Q: The target is the bacterial endolytic peptidoglycan transglycosylase RlpA: MPFEANAYDQVGRACWYGPRLHGRTTASGEIFNQNRLTAAHQSLPFGTRARVTNLDNGKSVQVKINDRGPHVGNCSIDISRAAARRLDMIKDGNARVRIQAAGR

The starting minibinder is: DLDKEFDAIMDILEESDGDKPSTIVKKLEARGSKLSLAIAAKAEAAAADAKGDDKAKIDAFYNAYGYYYDYYEENGSELLKLL

In silico complex, binder last:
């Protein structure tokens, strides 16, 4: 039997990092670069590749989890500015998303 | 259009994870748009001054991408005059 394609599959809300966070050290120890496709999540392991799909327009992007959070508010993932550009959610500031990560 | 061109260039950068900087330059030159050529040129200039390892040189491509995207967000199609 093949393994399931997605070990993690949840619906939530994405926000994106503000510009003042560019260059800070993330919880993984990596430097946050708003031009890379990365995200913060409360529990997915660092290094996880997650597909984030904007449920309003069907656009998706793959991000690497390299940070923890969000810790307050109603977002379940914070994505980089580059990822938010790919999802066409910059102006809205947030979007309803599906978050999928591959399993084995 | 410029939105699609930025997406295509980011796809190249993401597909090139682990490639040498010279390979990324070749891919951007093969795409041949004014934007892709401008990003390659800006990244190479930054990398030459850095004398860093390949990781630092790869980051120069993402930073060049970000520079032109920031300009595009502020100025729209006026970016074409810069290129």

A: All structures and binding effects here are computed predictions, not experimental findings.

Q: The first trial is Y to E at position 62, in binder helix 4, where the tyrosine rests against target loop residues N35 and R36. What happens?

A: Predicted affinity is far lower, and the binder has no reliable placement. A charge complementary to R36 apparently cannot replace the broad ring.

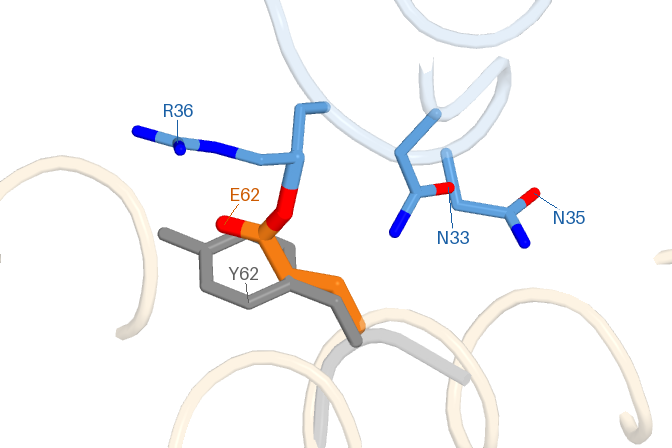
Y to E at position 62 near target N33, N35 and R36, with the old side chain gray, the new one orange and target residues blue. Each close-up shows one of several predicted models, with close polar atoms joined by dashes; the discussion ignores those that don't recur across predictions.

Q: What about E to K at position 73, in helix 4? The glutamate forms salt bridges with R81 and R85 on a target helix.

A: The edit is predicted to destabilize the complex. Lysine makes no lasting contact, and the arginines probably repel it.

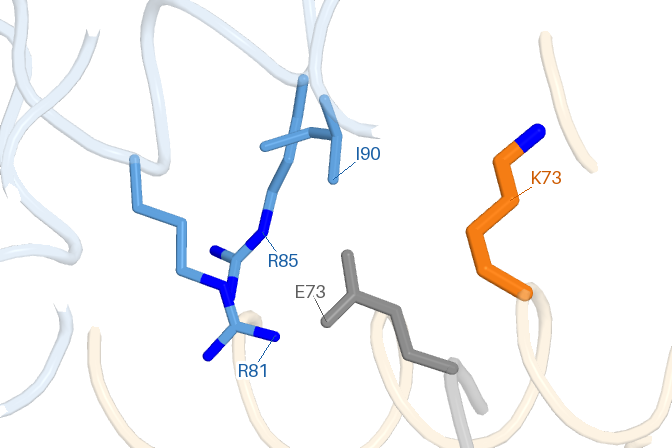
E to K at position 73, with target R81, R85 and I90.

Q: In binder helix 1, methionine lies against the target's loop residue L37. How does M to L at position 10 fare?

A: Predicted affinity is higher, so this becomes the current lead. Leucine keeps the L37 contact, and binder Y62 gains a backbone hydrogen bond to target N35. The less flexible hydrophobic side chain may seat the binder better.

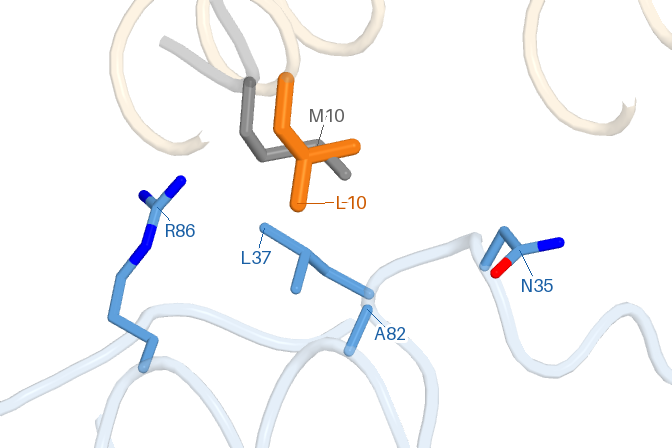
M to L at position 10, with target N35, L37, A82 and R86.

Q: And D to L at position 59, in helix 4, where aspartate pairs with target R36?

A: Predicted affinity is lower than the current lead's. The salt bridge goes and leucine only grazes target N33, probably too little compensation in this design.

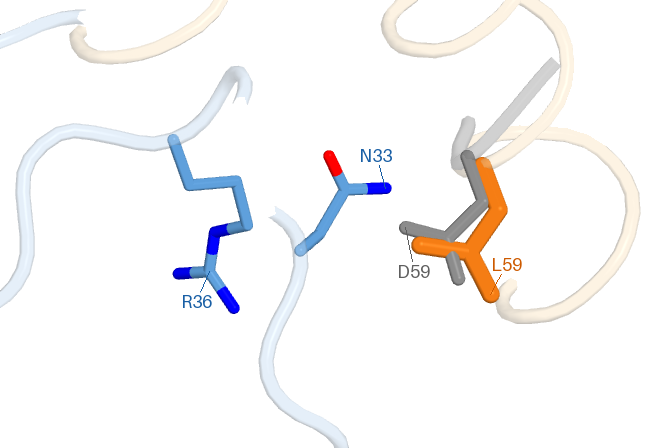
D to L at position 59, with target N33 and R36.

Q: Next is E to W at position 14, in helix 1. The glutamate touches target L37.

A: This is predicted to stabilize the complex and becomes the current lead. Tryptophan keeps L37 and reaches R49, Q62, V63 and K64 on the target's strands. Its large ring likely buries enough surface to outweigh the loss of binder E73's bridge to R81.

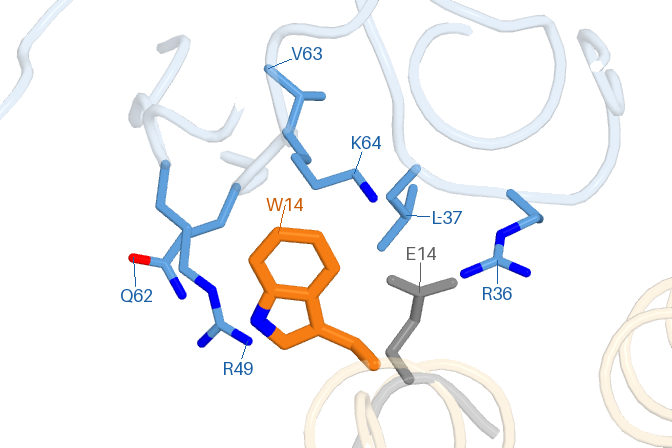
E to W at position 14, with target R36, L37, R49, Q62, V63 and K64.

Q: What does Y to T at position 62 do? The ring sits against target N35 and R36.

A: It lowers predicted affinity. Threonine touches the same residues, but presumably covers less of them.

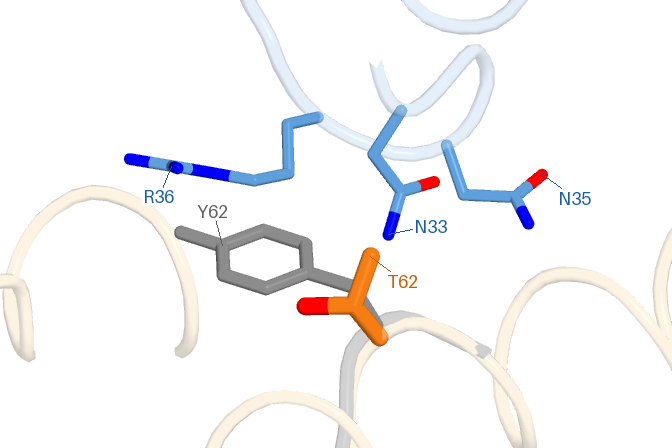
Y to T at position 62, with target N33, N35 and R36.

Q: Another helix 4 tyrosine leans on target R85. What follows from Y to Q at position 69?

A: Predicted affinity is essentially unchanged, and the current lead stays. Glutamine also lies against R85, and binder E73 regains its bridge to R81. A ring seems dispensable here.

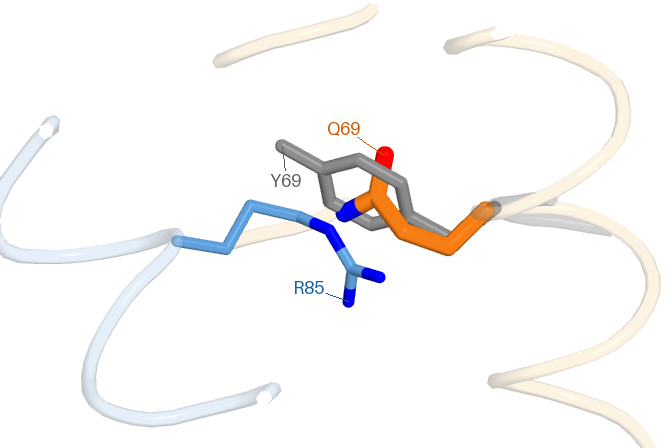
Y to Q at position 69, with target R85.

Q: How about W to L at position 14, where tryptophan spans target L37, R49 and Q62 through K64?

A: The edit is predicted to destabilize the complex severely. No dependable binding arrangement emerges, perhaps because leucine is too small to span that patch.

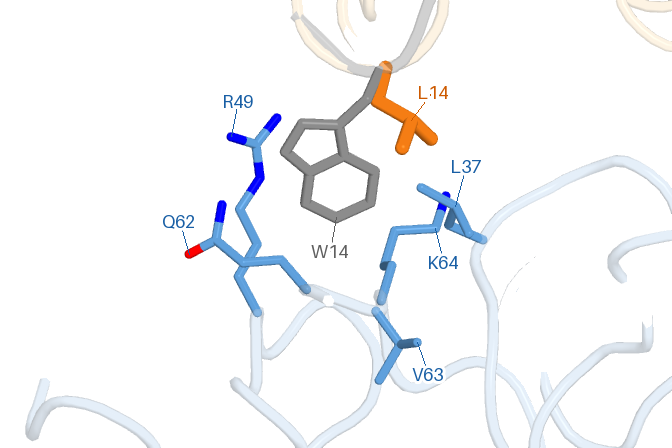
W to L at position 14, overlaid on the earlier design's pose, with target L37, R49, Q62, V63 and K64.

Q: An aspartate in helix 1 forms a salt bridge with R86 on the target helix. What about D to S at position 11?

A: Predicted affinity is lower. Serine hydrogen bonds to R86, while binder D7 stops nestling against that arginine. A neutral hydroxyl probably holds it less firmly than a carboxylate does.

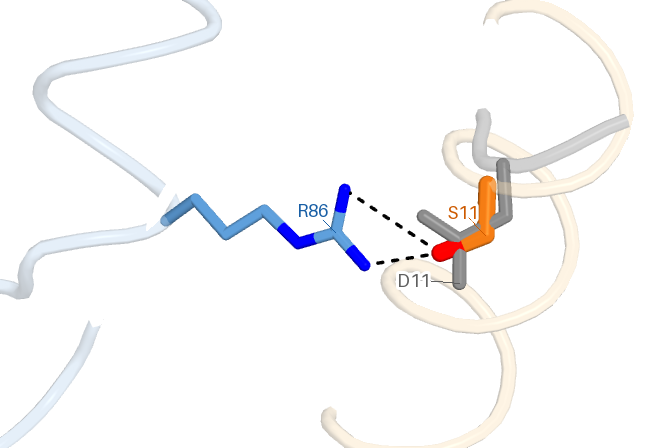
D to S at position 11, with target R86.

Q: Then comes L to E at position 10, where leucine meets target L37.

A: That is predicted to destabilize the complex. Glutamate still touches L37, and target R36 trades binder D59 for D17 as its partner. A charge likely sits poorly against the hydrophobic leucine.

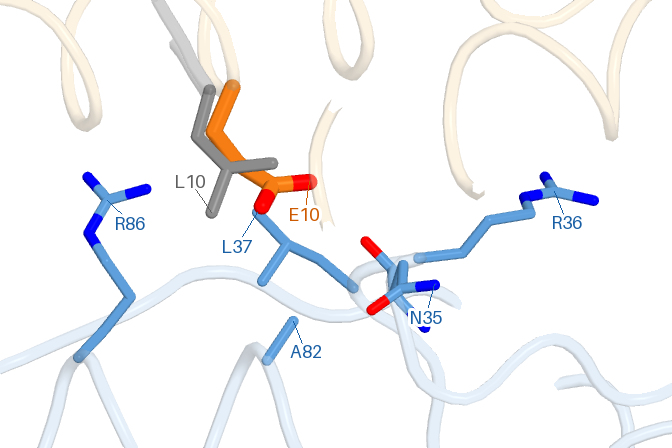
L to E at position 10, with target N35, R36, L37, A82 and R86.

Q: And Y to D at position 69, replacing the ring beside target R85?

A: Predicted affinity is much lower. Yet aspartate touches R85 and forms a salt bridge with it, and binder E73 also settles against it, so the contacts do not explain the result. Aspartate may weaken the helix or crowd the negative charges of binder D70 and E73.

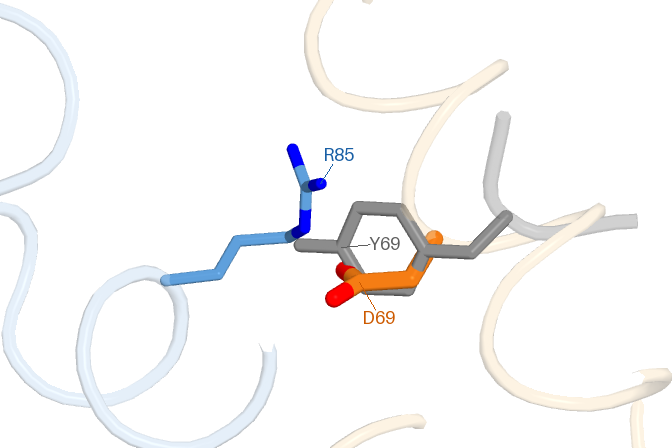
Y to D at position 69, with target R85.

Q: What does D to L at position 59 do in the current lead, where aspartate still pairs with target R36?

A: Here it is predicted to stabilize the complex, and it is carried forward. Leucine lies against target I31 and N33. The binder's loop residue D17 gains bridges to R36 and K64, though D7 loses its close fit against R86. Only W14 distinguishes this from the earlier attempt, so the tryptophan may position the binder to let leucine reach I31 while D17 takes over R36.

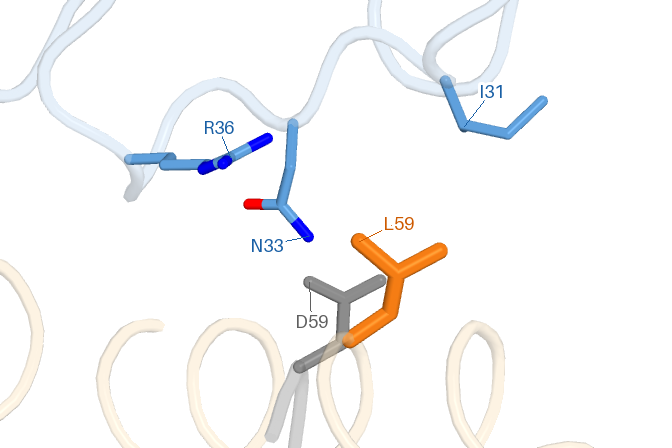
D to L at position 59, with target I31, N33 and R36.

Q: What about W to M at position 14, where the ring covers target L37 and the neighboring strands?

A: Predicted affinity is far lower, and the binder's placement becomes uncertain. As with leucine, hydrophobicity without a broad, flat surface seems insufficient.

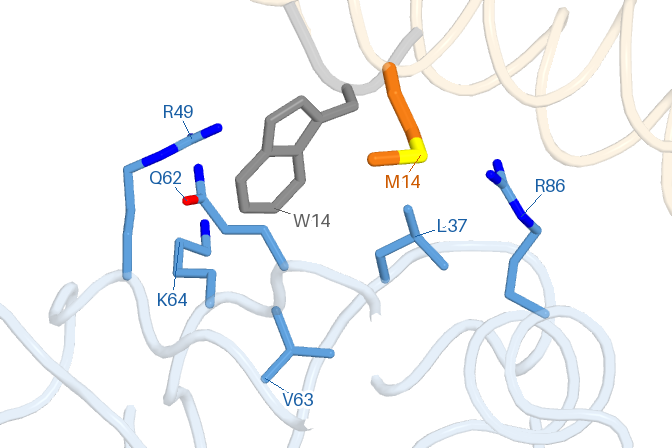
W to M at position 14, with target L37, R49, Q62, V63, K64 and R86.

Q: In helix 4, an aspartate bridges target R81 and R85. How does D to N at position 70 compare?

A: It is predicted to destabilize the complex. Asparagine loses the bridges and merely brushes R81. Since the shapes are similar, charge is probably what matters.

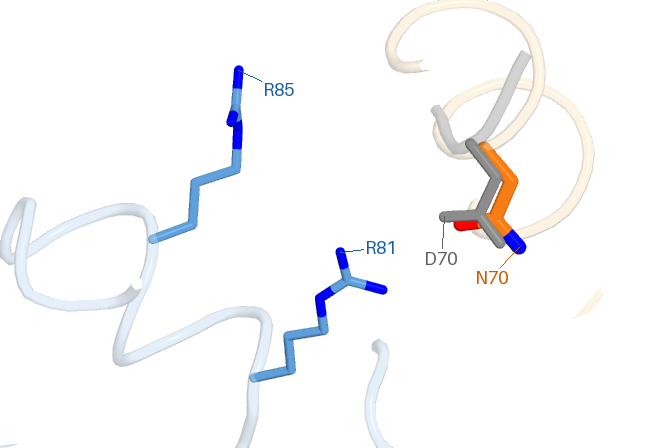
D to N at position 70, with target R81 and R85.

Q: And Y to Q at position 62? Tyrosine contacts target N35 and R36, with a backbone hydrogen bond to N35.

A: Predicted affinity is sharply lower, with no convincing docked structure. Charged, small and neutral polar replacements all fall short, suggesting that the ring matters.

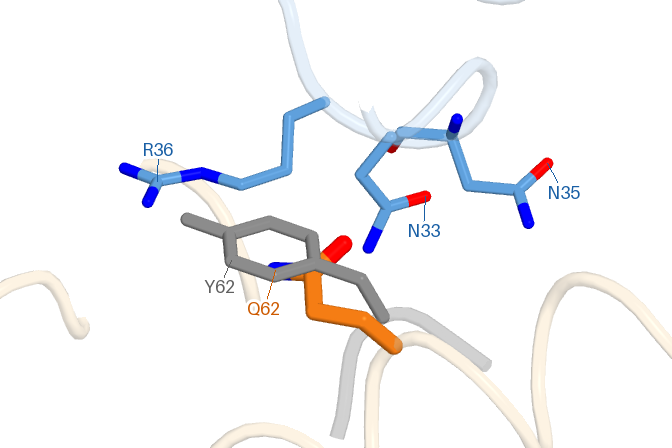
Y to Q at position 62, with target N33, N35 and R36.

Q: What happens with D to E at position 11, the aspartate paired with target R86?

A: The complex is predicted to be less stable. Glutamate hardly reaches R86, and binder L10 loses a contact it has with that arginine in the current lead. Alongside the serine result, this suggests both charge and length count.

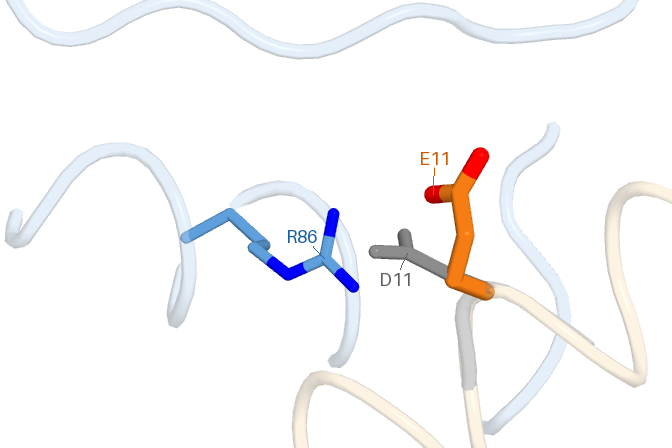
D to E at position 11, with target R86.

Q: What about E to D at position 73, where glutamate bridges target R85?

A: Predicted affinity is about level, so the current lead stands. Aspartate holds no persistent contact, and binder L10 loses touch with R86. The bridge seems expendable, so lysine's earlier penalty may stem from its positive charge.

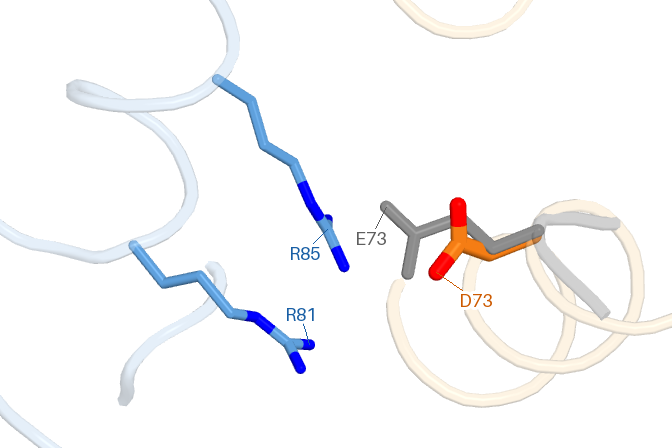
E to D at position 73, with target R81 and R85.

Q: Which design is best overall?

A: The one combining M to L at position 10, E to W at position 14 and D to L at position 59. Its interface is confidently modelled, and its predicted affinity is far higher than the starting design's.

Its sequence is: DLDKEFDAILDILWESDGDKPSTIVKKLEARGSKLSLAIAAKAEAAAADAKGDDKAKILAFYNAYGYYYDYYEENGSELLKLL

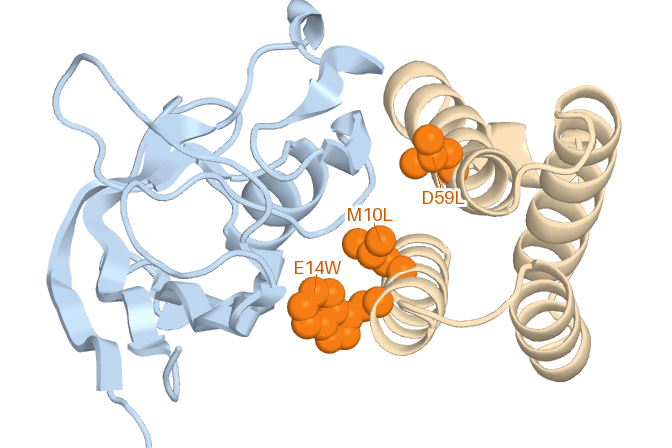
The final complex, with the target pale blue, the binder pale orange and side chains that differ from the start as orange spheres.

Q: What does this target want from a binder?

A: The predictions favor large aromatic anchors: W14 across target L37 and the strands, and Y62 against target N35 and R36. They favor leucine at binder position 10, against L37, and at 59, against I31, though the latter helps only with W14 present.

Around these, acidic residues suit the target's positive charges. Binder D11 pairs with R86, and D70 with R81 and R85. D7 and D17 add modelled salt bridges and N63 hydrogen bonds to target N33, but none of these is tested by an edit. Position 69 accepts tyrosine or glutamine, and 73 either acid.

The predictions disfavor shrinking the anchors, neutralizing D11 or D70, lengthening D11, and placing lysine at 73. They also disfavor glutamate at 10 and aspartate at 69, so even this arginine-rich surface does not reward every added negative charge.